# Side-chain replacements in a nanobody directed at RaiA

The surface covered by the binder was a helical face of the ribosome-associated translation inhibitor RaiA from Aquirufa, where hydrophobic side chains lay among charged and polar ones. The binder, a nanobody, reached it through its CDR1 and CDR3 loops.

Target sequence: MKVQVHAIHFTADRKLVESIQEKLNKLDTFYDRITGGEVFLKVAKSLGKVKEKMLEIKITVPGAVLFVKETAKSFEEALDLALNAIAEQIKRFKSKNNSVKALRAEDLESEEF

Starting nanobody: QVQLQESGGGLVQAGGSLRLSCAASGTDLELYDLGWYRQAPGKEREFVATITSGGSTNYADSVKGRFTISRDNAKNTVYLQMNSLKPEDTAVYYCAVKPIFTSSWSSKNVYWGQGTQVTVSS

Co-folded model of the target and the binder:
Amino acid sequence: MKVQVHAIHFTADRKLVESIQEKLNKLDTFYDRITGGEVFLKVAKSLGKVKEKMLEIKITVPGAVLFVKETAKSFEEALDLALNAIAEQIKRFKSKNNSVKALRAEDLESEEF
Amino acid sequence: QVQLQESGGGLVQAGGSLRLSCAASGTDLELYDLGWYRQAPGKEREFVATITSGGSTNYADSVKGRFTISRDNAKNTVYLQMNSLKPEDTAVYYCAVKPIFTSSWSSKNVYWGQGTQVTVSS
């Protein structure tokens, strides 16, 4: 997918931007109907402590926009958390659409909840 | 809470076979890479085998050709078939599950089982 990366009030490291693009491209193999992605990178301040890193992912799919926000000690950790959270949202989105067809409980695939 | 329960360990003679199972509850393994690690007394935990969500496998050199990792997402279970067992395979075996976008098996986001003992007598 096309990915736009926005670093808010700082310059993101090239390796980080490349990692973001690579990992979001893997999300396409999980769900091929993603039409776009935006990633927002922010530094969050804590009182007298090491700054937290904040990462937001916004992805567009047919009929919806999916959004997550994660905070960690590094952008790399926050990225992994955010991608796993988006994957869970996509799974629920796919499952909700399938269940609209009035499937019997015994016909349902196993779903994470 | 994700919970993992290993089973299938025990005492076996060299050359024998065991099949380990790891059943998960509290999550669906579909979005996870799965693995087996082992720890012998006085040693660090070491890699044995992994299988990705897409089914790709990787093995430690010491077990290639003898061990086979597999997964059954419908049963929420990962398996380790251990053939041609050697006394050097004696260890506590742990299953582990890593969310598919988590980069390292050393991450705090990896879930570990309690372990099952495998003892191979000569």

All structures and binding outcomes described here were computed, and none was measured. Each design was made from, and compared with, the best one so far, termed the template. Residues are numbered sequentially along each chain, without an antibody numbering scheme.

## 1. Glu30 to Tyr

Glu30 in the binder's CDR1, which formed a salt bridge with target Lys91, was replaced by Tyr. Introducing Tyr sharply lowered the predicted affinity. No reliable pose emerged, perhaps because a neutral ring could not maintain the charge pairing.

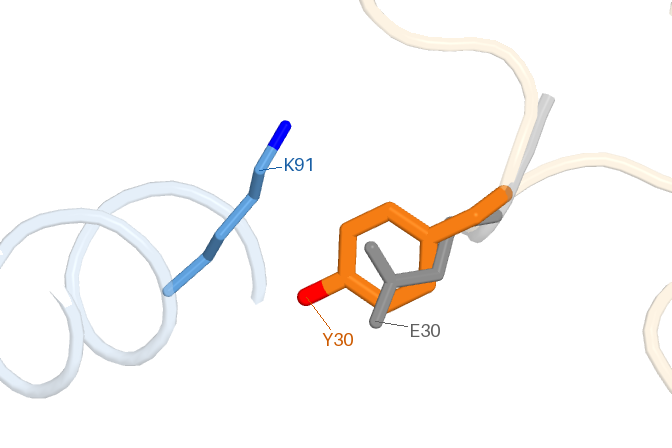
Binder Glu30 to Tyr near target Lys91, with the old side chain gray, the new one orange and target residues blue. Only one of the repeated predictions is pictured each time, with dashes for its possible hydrogen bonds; the discussion ignores those that don't recur across predictions.

## 2. Leu31 to Val

CDR1 residue Leu31, which lay against target Phe30, Ala87, Glu88 and Lys91, was changed to Val. Modelled engagement of the target waned greatly, and the binder could not be placed with confidence. The shorter Val probably failed to span this patch.

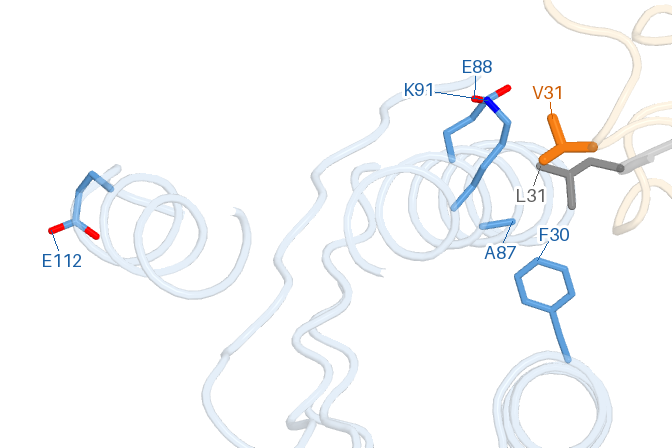
Binder Leu31 to Val, with target Phe30, Ala87, Glu88 and Lys91.

## 3. Asp28 to Lys

Asp28 of CDR1 touched target Lys91 and formed a salt bridge with it. Changing it to Lys presumably made the binder far inferior to the template. No dependable complex was obtained, and repulsion between the two lysines was a plausible cause.

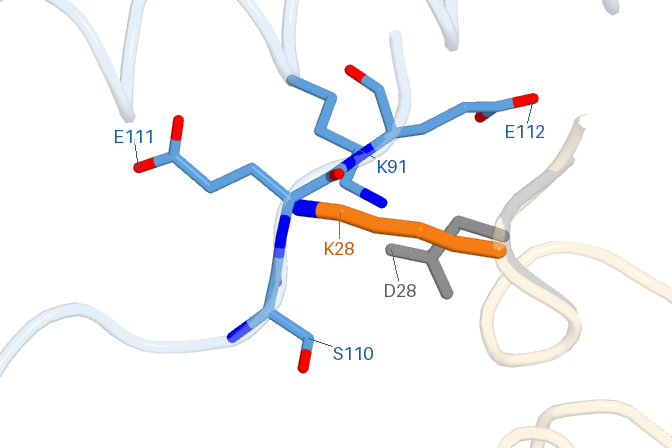
Binder Asp28 to Lys, overlaid on the template's pose near target Lys91.

## 4. Thr102 to Lys

In CDR3, Thr102, hydrogen-bonded to target Asn84, was replaced by Lys. This was likely very detrimental to binding. The pose became uncertain, suggesting that a long, charged chain could not stand in for a compact hydroxyl-bearing one.

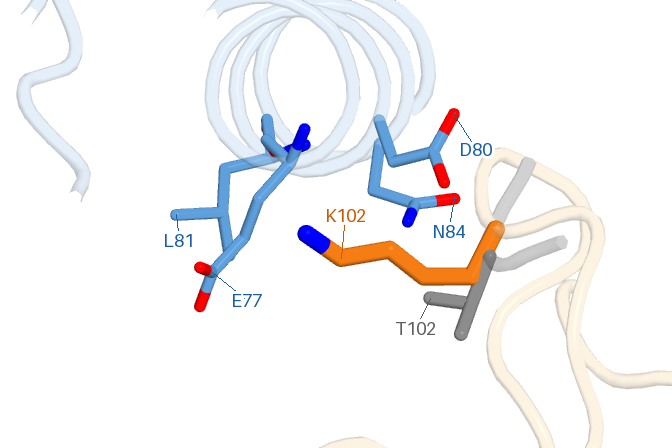
Binder Thr102 to Lys, overlaid on the template's pose near target Asp80 and Asn84.

## 5. Pro99 to Lys

Pro99 of CDR3, resting against target Asn84, was changed to Lys. The predicted effect on binding was positive, and this design became the template. Lys99 kept the Asn84 contact, while binder Ile100 newly reached target Phe30. A slender, flexible residue in place of the rigid proline may have let the loop settle closer.

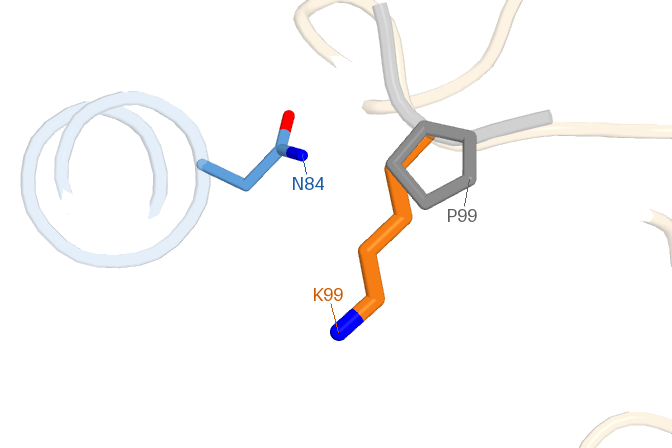
Binder Pro99 to Lys, beside target Asn84.

## 6. Ile100 to Tyr

Ile100, the CDR3 residue now touching target Phe30, was replaced by Tyr. Introducing this ring reduced the computed affinity severely. No convincing pose remained, possibly because Tyr was too broad and rigid for the space.

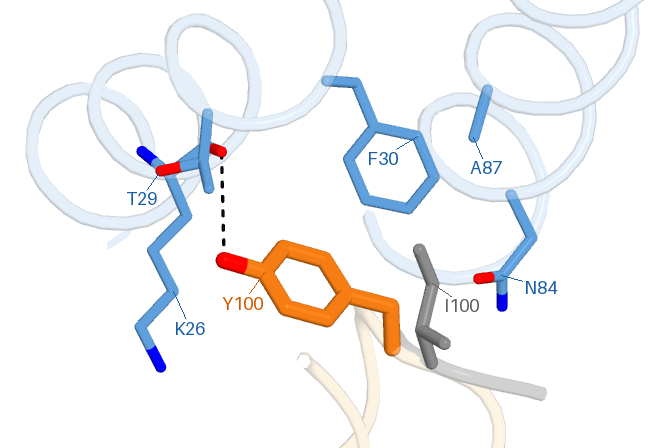
Binder Ile100 to Tyr, with target Lys26, Phe30, Asn84 and Ala87.

## 7. Ser103 to Val

Ser103 of CDR3, which hydrogen-bonded to target Lys23 and Asp80 and also bound Asp80 through its backbone, was changed to Val. Predicted engagement weakened. Val103 only grazed those residues, binder Ile100 lost target Phe30, and binder Phe101 lost target Ala87. A branched, nonpolar group between charged partners may have displaced the loop.

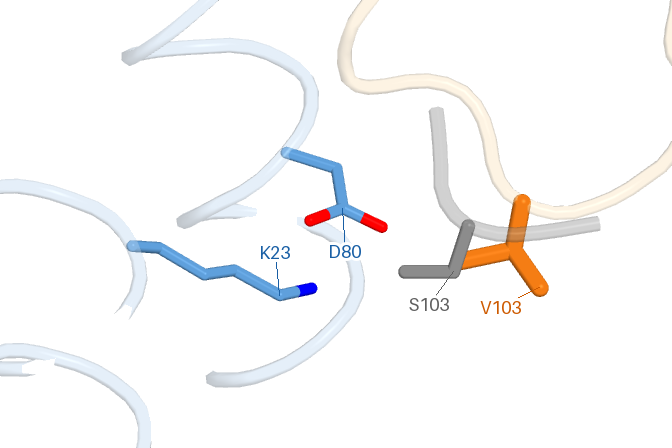
Binder Ser103 to Val, beside target Lys23 and Asp80.

## 8. Leu31 to Arg

Binder Leu31, still seated on target Phe30, Ala87, Glu88 and Lys91, was replaced by Arg. As a binder, the variant was presumably much poorer than the template. It lacked a trustworthy pose, and a long cation probably suited neither the hydrophobic patch nor the adjacent target lysine.

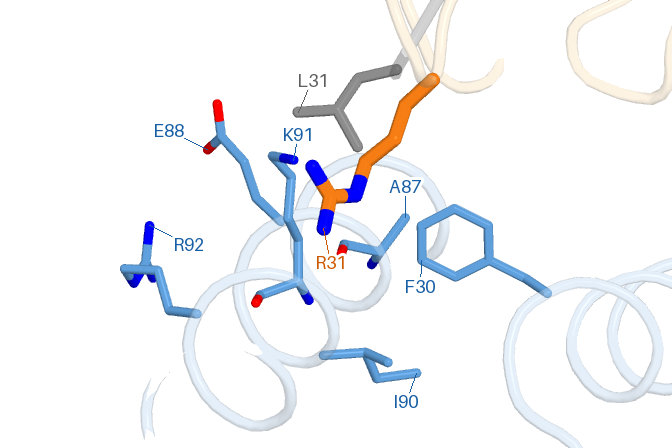
Binder Leu31 to Arg, overlaid on the template's pose near target Phe30, Ala87, Glu88 and Lys91.

## 9. Asp28 to Trp

Binder Asp28, the salt-bridge partner of target Lys91, was changed to Trp. The replacement was likely beneficial for binding and was carried forward alongside Lys99. Trp28 lay against target Lys91 and Arg92, although binder Leu31 lost its Lys91 contact and binder Ser103 lost hydrogen bonds to target Lys23 and Asp80. An indole can pack well against long basic side chains, which apparently outweighed these losses. The salt bridge was thus dispensable, implying that Lys at position 28 had suffered chiefly from its positive charge.

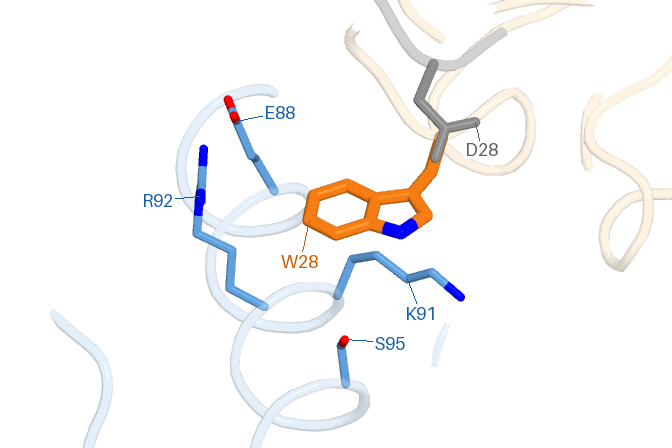
Binder Asp28 to Trp, with target Glu88, Lys91 and Arg92.

## 10. Lys99 to His

Binder Lys99, in contact with target Asn84, was replaced by His. The modelled effect on binding was strongly negative. No pose could be assigned confidently, hinting that removing proline was insufficient and that the reach, flexibility or charge of Lys mattered.

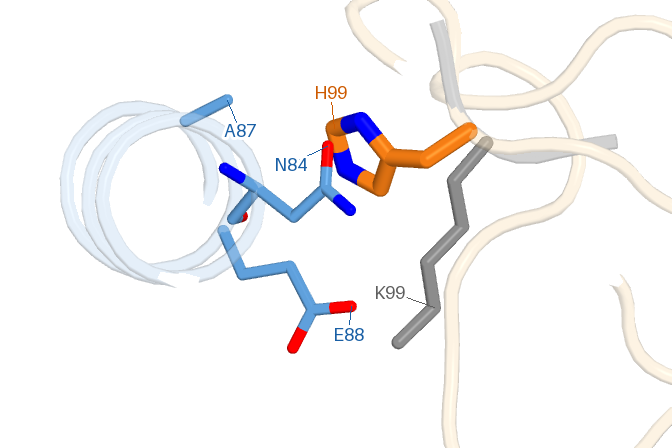
Binder Lys99 to His, near target Asn84, Ala87 and Glu88.

## 11. Ile100 to Leu

Binder Ile100, lying against target Phe30, was changed to its isomer Leu. Introducing Leu lowered the predicted affinity. The Phe30 contact persisted and binder Phe101 gained target Asp80, but binder Thr102 lost its hydrogen bond to target Asn84. Moving the branch point may have nudged the loop out of alignment.

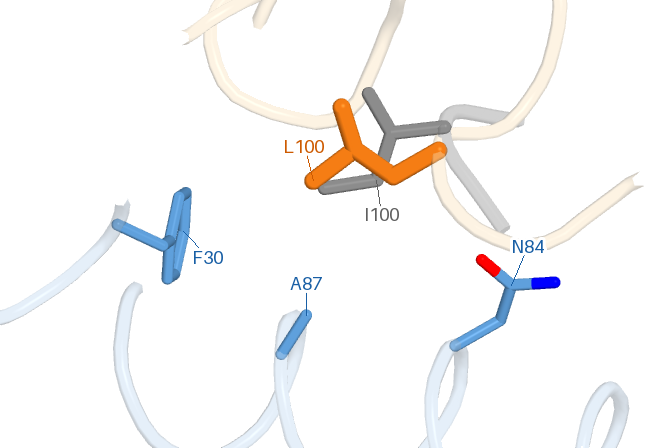
Binder Ile100 to Leu, with target Phe30, Asn84 and Ala87.

## 12. Leu31 to Met

Binder Leu31, now touching target Phe30, Ala87 and Glu88, was replaced by Met. Computed engagement fell steeply, leaving no credible pose. Hydrophobicity alone seemed inadequate here, and the branched shape of Leu probably mattered too.

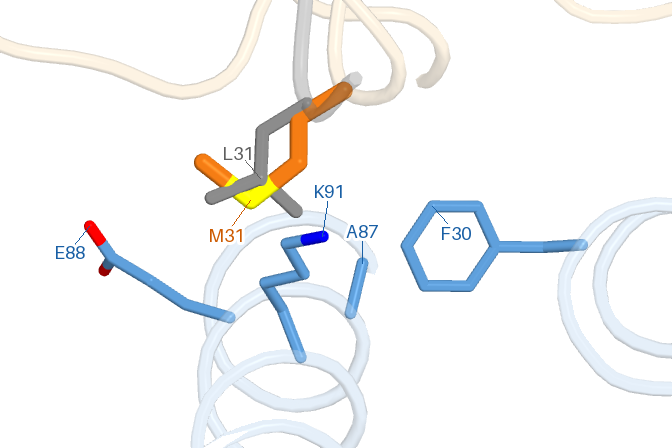
Binder Leu31 to Met, with target Phe30, Ala87, Glu88 and Lys91.

## 13. Phe101 to Leu

Phe101 of CDR3 contacted target Lys26, Leu27, Leu83 and Asn84, with a backbone hydrogen bond to Asn84. Its replacement by Leu presumably left the binder far inferior to the template. The placement became unreliable, probably because Leu could not fill the space occupied by the ring.

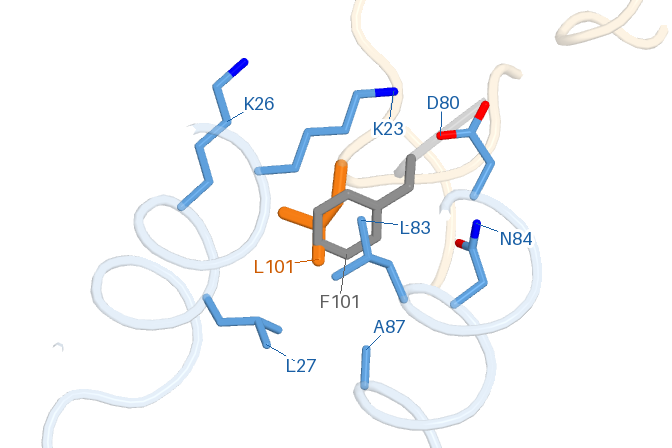
Binder Phe101 to Leu, among target Lys26, Leu27, Leu83 and Asn84.

## 14. Leu31 to Ile

Binder Leu31, on target Phe30, Ala87 and Glu88, was changed to Ile. Relative to the template, this was likely detrimental to binding. Ile31 retained Phe30 and Glu88 but exchanged Ala87 for Lys91. Sharing the volume of Leu may explain why it suffered less than Val, Arg or Met, while its different branching seemingly spoiled the fit at Ala87.

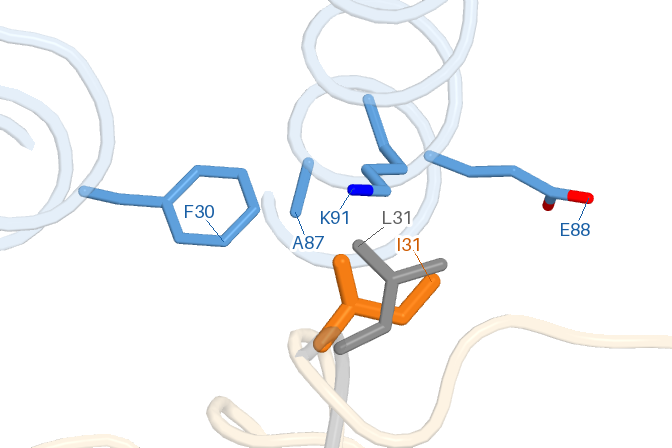
Binder Leu31 to Ile, with target Phe30, Ala87, Glu88 and Lys91.

## 15. Ile100 to Lys

Binder Ile100, adjoining target Phe30, was replaced by Lys. The predicted effect on binding was negative. Lys100 still touched Phe30, which binder Phe101 now also reached, but a salt bridge between binder Glu30 and target Lys94 disappeared. The added charge may have been unwelcome on this lysine-rich face, though the contacts did not explain the loss in the other loop.

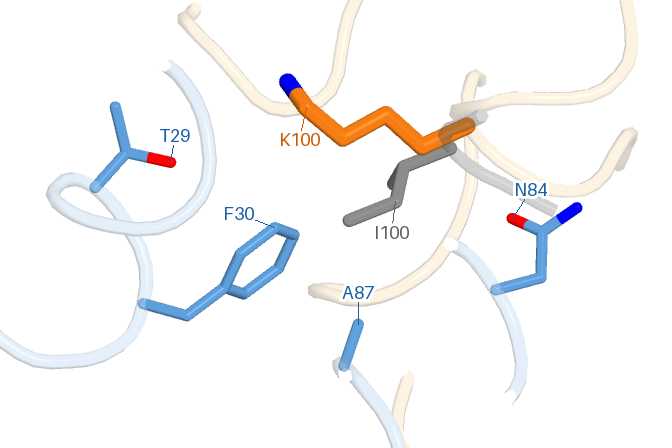
Binder Ile100 to Lys, with target Thr29, Phe30, Asn84 and Ala87.

## 16. Ile100 to Met

Binder Ile100, packed against target Phe30, was changed to Met. Introducing Met raised the predicted affinity, and the replacement was retained. Met100 kept the Phe30 contact and added a backbone hydrogen bond to target Lys26. Slimmer than Tyr, unbranched unlike Ile and Leu, and uncharged unlike Lys, it may have allowed the main chain to approach the helix.

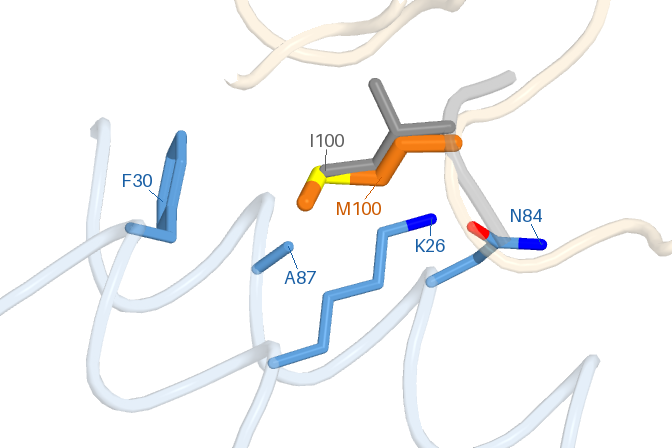
Binder Ile100 to Met, with target Lys26, Phe30, Asn84 and Ala87.

## What the target favored

The best design combined Pro99 to Lys, Asp28 to Trp and Ile100 to Met. Its interface was modelled with confidence, and its predicted binding far exceeded that of the starting nanobody.

Final nanobody: QVQLQESGGGLVQAGGSLRLSCAASGTWLELYDLGWYRQAPGKEREFVATITSGGSTNYADSVKGRFTISRDNAKNTVYLQMNSLKPEDTAVYYCAVKKMFTSSWSSKNVYWGQGTQVTVSS

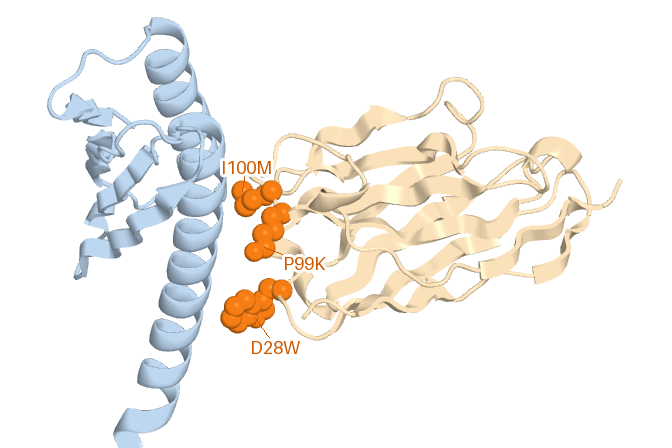
The final complex, with the target pale blue, the binder pale orange and side chains differing from the start as orange spheres.

The predictions favored a hydrophobic center on the binder: aromatic Phe101 against target Lys26, Leu27, Leu83 and Asn84, precisely shaped Leu31 on target Phe30, Ala87 and Glu88, and flexible, uncharged Met100 beside target Phe30. Around it, they favored Trp28 against the target's Lys91 and Arg92, acidic Glu30 paired with its Lys91 and Lys94, and slender Lys99 and small, polar Thr102 at its Asn84. Ser was preferred to Val at binder position 103, although its hydrogen bonds proved dispensable.

They disfavored positive charge at binder positions 28, 31, 100 and 102, Tyr at 30 or 100, His at 99, and even conservative replacements of Leu31 or Phe101.